The surface this nanobody covers on its target, a DUF6894 domain-containing protein from Bradyrhizobium, runs across helices, neighbouring strands and the loops between them. It mixes hydrophobic side chains with polar and acidic ones. Every structure and binding outcome here is computed; none is measured.

Target sequence: MPFYHFDLTNSETLAGERYVELPGDVEAMDSADVIARQLIMDHPELRHQDYAVLVTNEEGDEICRVPLDLLH

Starting nanobody: EVQLLESGGGEVQPGGSLRLSCAASGFTVSRVLMSWYRQAPGKQREWVSTILSDGSTFYAESVKGRFTISRDNAKNTLYLQMSSLRAEDTAVYYCAALLFPLSSSSGVRHLAQTYWGQGTLVTVKP

Residues are numbered sequentially along each chain, without an antibody scheme. At the start, the binder's CDR2 and framework Trp47 gather around target Glu45, Leu46 and Tyr51. CDR1 meets target Glu17 and His43, while CDR3 covers target Phe6, Ile35 and Leu39. Each variant is built from and compared with the best design so far, called the reference.

## Variant 1: F27Y and R31L

Does the F27Y, R31L variant bind more tightly or more loosely than the reference?

Result: Neither; it is predicted to bind about as well.

In CDR1, Arg31 rests against target Glu17 and Phe27 grazes it. Neither replacement keeps a steady contact, but the binder shifts and its Val32 meets target Ile35 and Gln38, which may offset the loss. The starting design remains the reference.

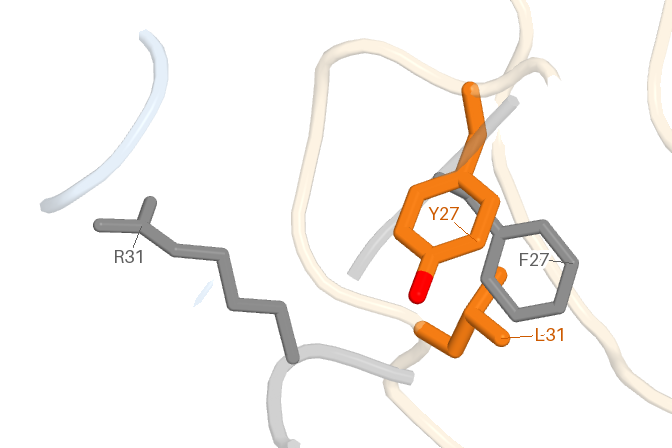
R31L and F27Y, with the old binder laid onto the new pose, old side chains in gray and new ones in orange; target residues, blue in these close-ups, are too distant to be drawn. Each close-up shows one of several predicted models, with close polar atoms joined by dashes; the text counts only contacts that most of the models share.

## Variant 2: L52F

Could L52F boost binding to the target?

Result: No, it is predicted to reduce binding.

Leu52 in CDR2 nestles against target Leu46 and Tyr51. With phenylalanine, the binder cannot be placed with confidence. Both side chains are hydrophobic, so the trouble may be the size and shape of the ring. Leucine stays.

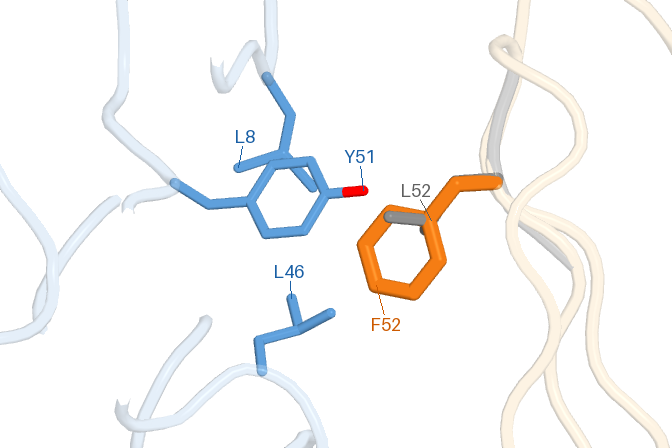
L52F laid onto the reference pose, beside target Leu8, Leu46 and Tyr51.

## Variant 3: S56N and P101V

What is the effect of S56N and P101V on binding?

Result: Positive, by prediction.

Asn56 in CDR2 hydrogen-bonds to target Tyr51, just as serine does. In CDR3, Pro101 brushes target Val20, whereas Val101 has no steady partner. The pose shifts, bringing binder Asp54 against target Tyr51 and binder Leu102 against target Val20. The gain may come from this resettling, though neither change can be credited alone. Both enter the reference.

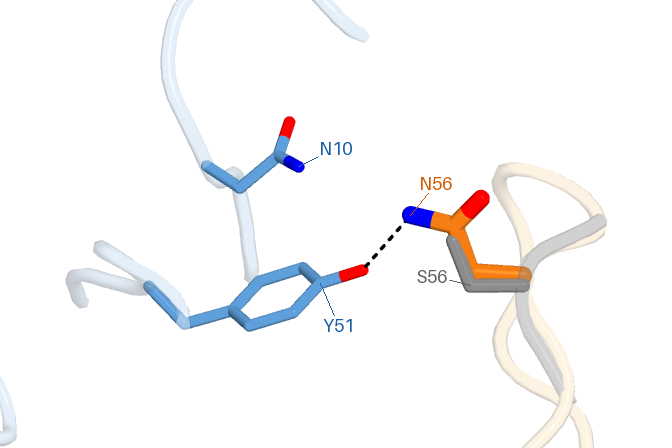
S56N with target Asn10 and Tyr51.

## Variant 4: L52W, F58K and S104I

Can L52W, F58K and S104I be regarded as beneficial for engaging the target?

Result: No, the set is predicted to be highly detrimental.

In the reference, CDR2's Leu52 and Phe58 together cover target Glu45, Leu46, Gln49 and Tyr51, and CDR3's Ser104 hydrogen-bonds to the backbone of target Glu21. The variant has no reliable pose. Adding bulk and charge to the CDR2 patch plausibly disrupts it, but the three effects cannot be separated.

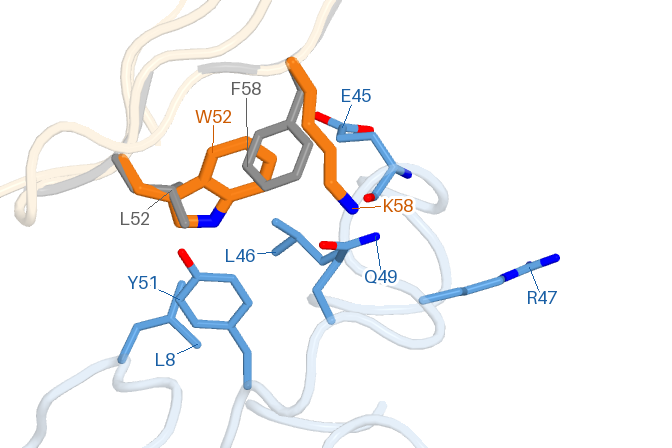
L52W and F58K laid onto the reference pose, near target Glu45, Leu46, Gln49 and Tyr51.

## Variant 5: L33F

What is the net effect of making L33F in the reference?

Result: A large net loss in predicted binding.

Leu33 in CDR1 leans on target His43. An aromatic ring can pair well with histidine, yet this variant yields no trustworthy arrangement of the two proteins. The site may lack room for a rigid ring.

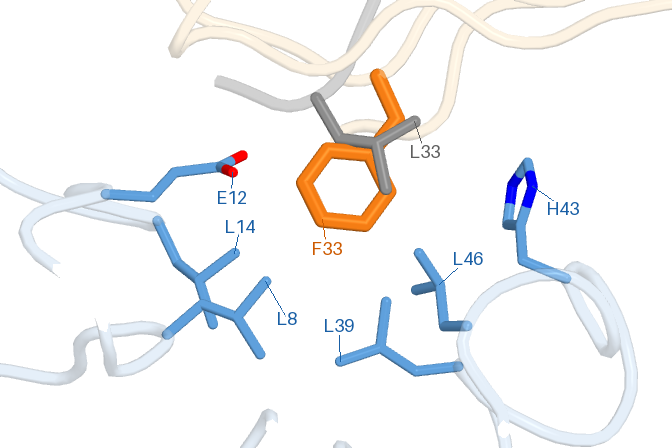
L33F among target residues including Leu39, His43 and Leu46.

## Variant 6: F58N

Does the F58N variant hold on to the target more tightly?

Result: Seemingly not; its modelled grip loosens sharply.

Binder Phe58 lies across target Glu45, Leu46 and Gln49. Asparagine is smaller and polar, and probably cannot replace that broad nonpolar face. The variant's pose is too uncertain to show what it does instead.

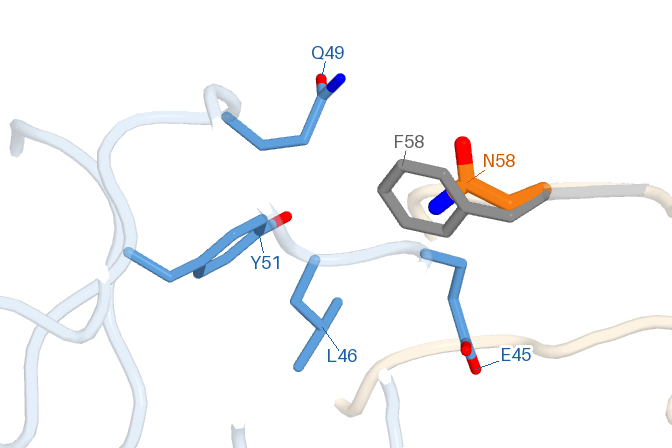
F58N laid onto the reference pose, with target Glu45, Leu46, Gln49 and Tyr51.

## Variant 7: D54Y and S104Y

With D54Y and S104Y, does the nanobody bind more tightly or more loosely?

Result: More loosely, according to the prediction.

In CDR2, Asp54 touches and hydrogen-bonds to target Tyr51. Tyr54 instead lies along target Thr13, Leu14 and Ala15, bonding to the backbone of the first two. In CDR3, Tyr104 trades serine's bond to target Glu21 for contact with target Met1 and Pro23. The new contacts seem not to repay the lost ones, and neither tyrosine is kept.

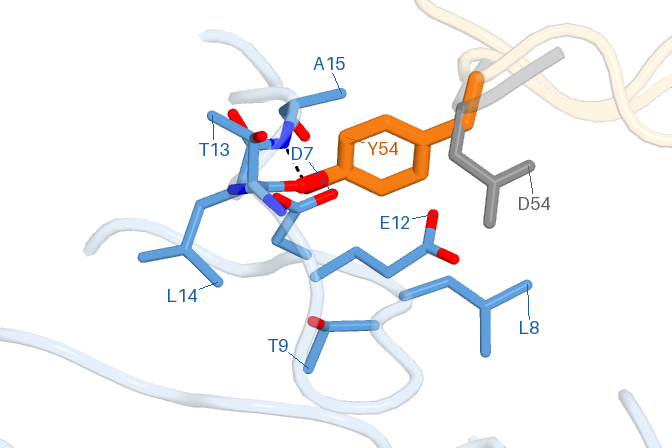
D54Y near target residues including Thr13, Leu14 and Ala15.

## Variant 8: L52D, N56D and F100P

Could L52D, N56D and F100P strengthen binding?

Result: No, they are expected to weaken it greatly.

Binder Leu52 and Asn56 both meet target Tyr51, while Phe100 in CDR3 sits against target Phe6, Asp7 and Ile35. No dependable pose emerges after the changes. Two new negative charges near target Glu45 could be costly, as could swapping a large ring for a proline that constrains the backbone.

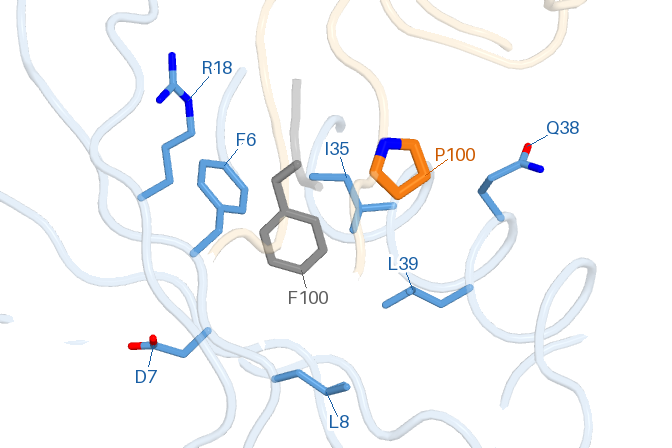
F100P with target residues including Phe6, Asp7, Ile35 and Leu39.

## Variant 9: F58K

What does F58K alone do to binding?

Result: Negative, and by a wide predicted margin.

Lysine at binder position 58 might seem a natural partner for target Glu45, but the complex can no longer be modelled confidently. As with asparagine, the likely cost is the ring's packing over target Glu45, Leu46 and Gln49. This change is enough for a large loss without its companions from variant 4.

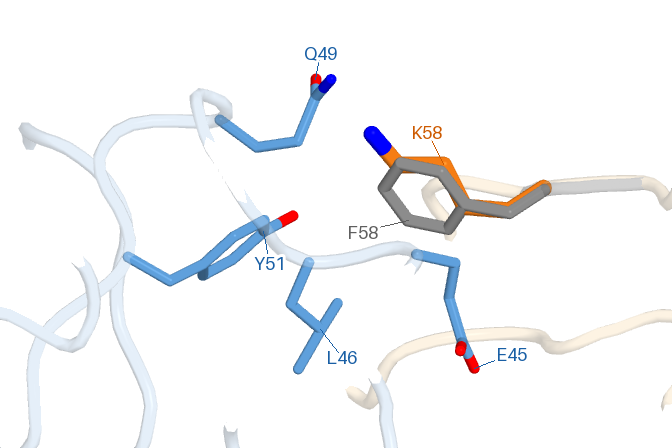
F58K laid onto the reference pose, with target Glu45, Leu46, Gln49 and Tyr51.

## Variant 10: L33Y

Is L33Y beneficial for engaging the target?

Result: No, it is computed to be severely detrimental.

Binder Leu33's contact with target His43 again gives way to an uncertain pose. Tyrosine fares like phenylalanine despite its hydroxyl, supporting the idea that a ring fits poorly here.

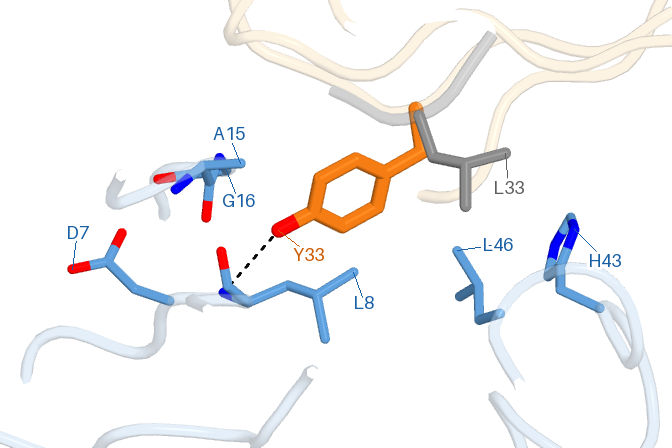
L33Y with target residues including Leu8, His43 and Leu46.

## Variant 11: D54R, F58I and L111H

What is the net effect of D54R, F58I and L111H?

Result: A steep net loss in computed binding.

Three binder contacts are at stake: Asp54 with target Tyr51, Phe58 with the patch around target Leu46, and CDR3's Leu111 with target Val34. The changes respectively reverse a charge, remove a ring and add polarity. With no reliable pose, their shares of the loss remain unknown.

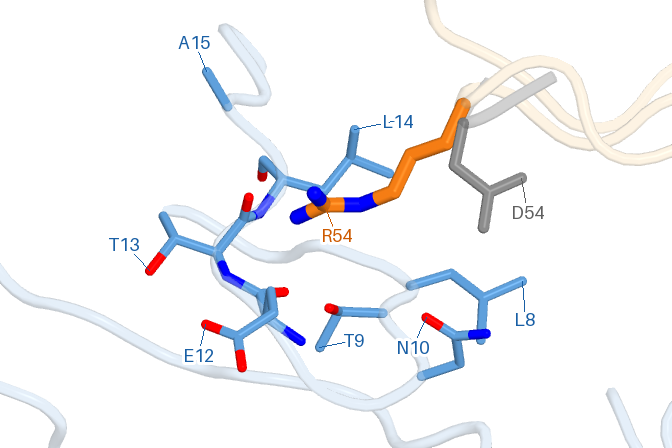
D54R laid onto the reference pose, near target residues including Asn10, Glu12 and Thr13.

## Variant 12: S103T

Does the S103T variant grip the target more tightly?

Result: Seemingly not; its predicted grip stays similar.

Ser103 in CDR3 only skims target Val20, and threonine makes no lasting contact. An extra methyl group apparently matters little in so marginal a spot. Variant 3 remains the reference.

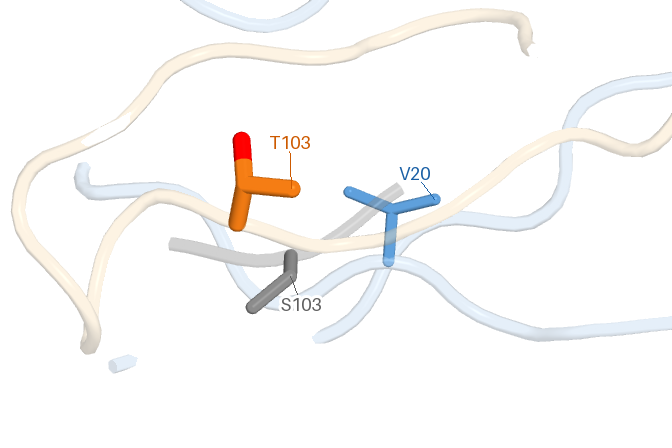
S103T beside target Val20.

## Variant 13: L102G, S103G and H110V

Do L102G, S103G and H110V make the nanobody bind more tightly or more loosely?

Result: More tightly than the reference, the prediction says.

In the reference's CDR3, Leu102 covers target Phe6 and Val20, while Ser103 and His110 make only glancing contact. The new glycines have no steady partners, but Val110 settles among target Phe6, Val20, Leu22 and Ile35, and its backbone hydrogen-bonds to target Ser31. Binder Val108 and Ala112 also gain packing against target Pro23 and Gln38, respectively.

Valine appears to take over this hydrophobic patch, perhaps helped by the glycines' flexibility, though their contributions are not isolated. All three changes carry forward.

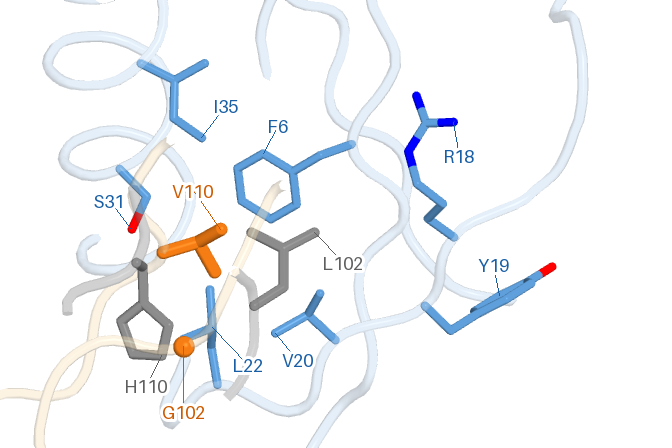
H110V and L102G with target residues including Phe6, Val20, Leu22, Ser31 and Ile35.

## Variant 14: V110L

Could V110L boost binding?

Result: Yes, it is predicted to boost binding.

Binder Leu110 keeps valine's contacts with target Phe6, Val20, Ile35 and Ser31, though not Leu22. Elsewhere, binder Ser53 reaches target Ala15, and binder Phe100 leaves target Asp7 for packing and a backbone hydrogen bond with target Arg18. Binder Val108 and Leu111 lose touch with target Pro23 and Val34. The longer side chain may seat the whole loop more favorably. This variant becomes the reference.

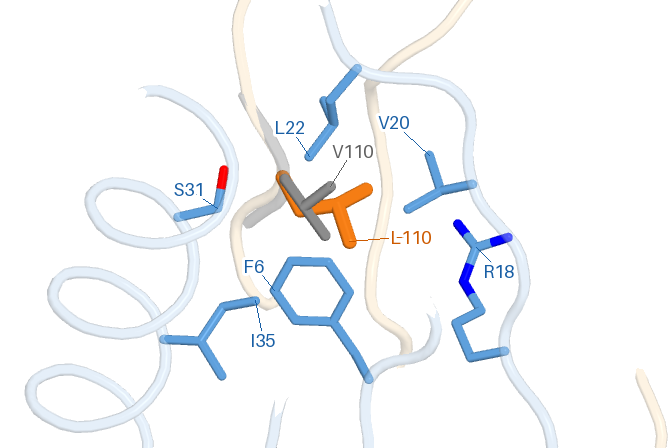
V110L with target Phe6, Arg18, Val20, Leu22, Ser31 and Ile35.

## Variant 15: L33Q, L98M and V101D

What is the effect of L33Q, L98M and V101D, in brief?

Result: Strongly negative, as modelled.

Binder Gln33 stays against target His43 and adds a hydrogen bond to it. In CDR3, Met98 keeps leucine's contact with target Leu39 and also reaches His43, while Asp101, like valine, just grazes target Arg18. Binder Val108 and Leu111 regain their contacts, but Phe100 stops packing against target Arg18, and Ser104 loses its backbone bond to target Glu21.

This mixed exchange does not readily explain so large a drop. The changes are not kept.

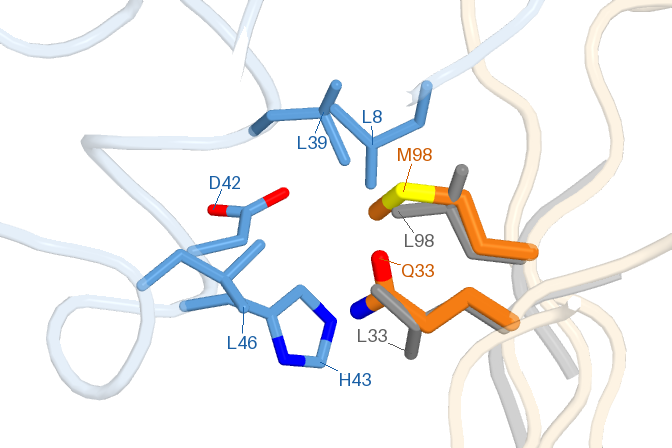
L33Q and L98M with target Leu8, Leu39, Asp42, His43 and Leu46.

## Variant 16: L110Y

Can L110Y be regarded as beneficial?

Result: No, it is predicted to be detrimental.

Binder Tyr110 has the same partners as leucine: target Phe6, Val20, Ile35 and Ser31. The losses lie elsewhere, as binder Ser53 leaves target Ala15 and binder Phe100 gives up both interactions with target Arg18. The bulkier ring may fit locally at the price of displacing other parts of the binder. Leucine stays.

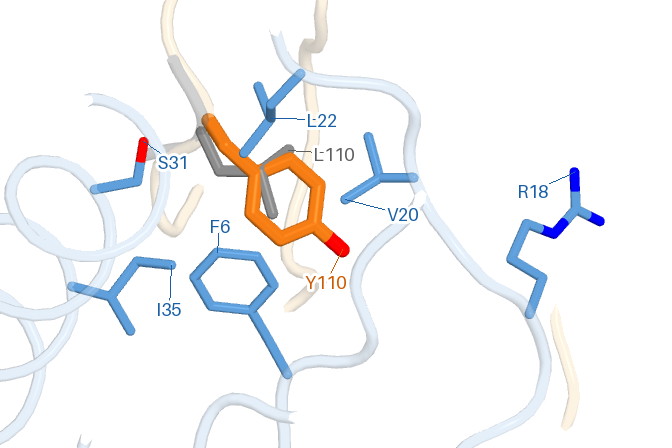
L110Y with target Phe6, Arg18, Val20, Leu22, Ser31 and Ile35.

## What this target wants

The best design is variant 14, predicted to bind far better than the start. It differs by S56N, P101V, L102G, S103G and H110L.

Final sequence: EVQLLESGGGEVQPGGSLRLSCAASGFTVSRVLMSWYRQAPGKQREWVSTILSDGNTFYAESVKGRFTISRDNAKNTLYLQMSSLRAEDTAVYYCAALLFVGGSSSGVRLLAQTYWGQGTLVTVKP

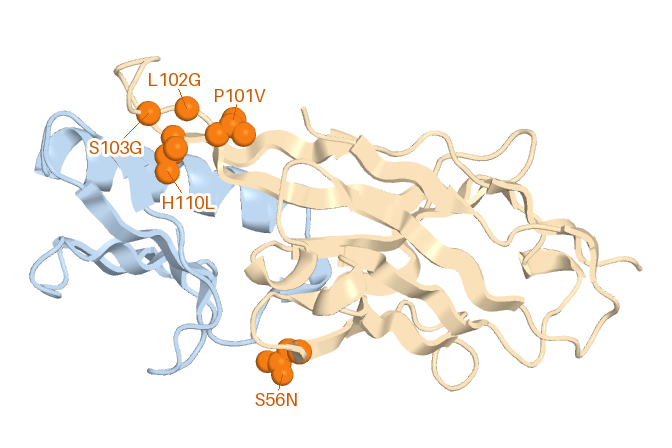
The whole final complex, with the target in pale blue, the binder in pale orange and the side chains that differ from the start as orange spheres.

The predictions favor well-fitted hydrophobic side chains on two patches. Over target Phe6, Val20 and Ile35, the best design pairs binder Phe100 with an aliphatic residue at 110, where leucine outranks both valine and tyrosine. In that setting, binder positions 102 and 103 can be glycine. Around target His43, Leu46 and Tyr51, the favored binder residues are Leu33, Leu52 and Phe58.

Polar contacts frame these patches in the final model. Binder Trp47 and Thr50 hydrogen-bond to target Glu45, and binder Asp54 and Asn56 to target Tyr51. Binder Arg31 and Arg109 form salt bridges with target Glu17 and Asp30, while the CDR3 backbone bonds to target Arg18, Glu21, Ser31 and Gln38.

The predictions disfavor aromatic rings at binder positions 33 and 52, and a small polar or positively charged replacement for Phe58. Replacing binder Asp54, Phe100 or Ser104 also looks risky, though that evidence comes only from combined changes. Above all, they favor side chains sized to fill each patch while leaving the surrounding hydrogen bonds in place.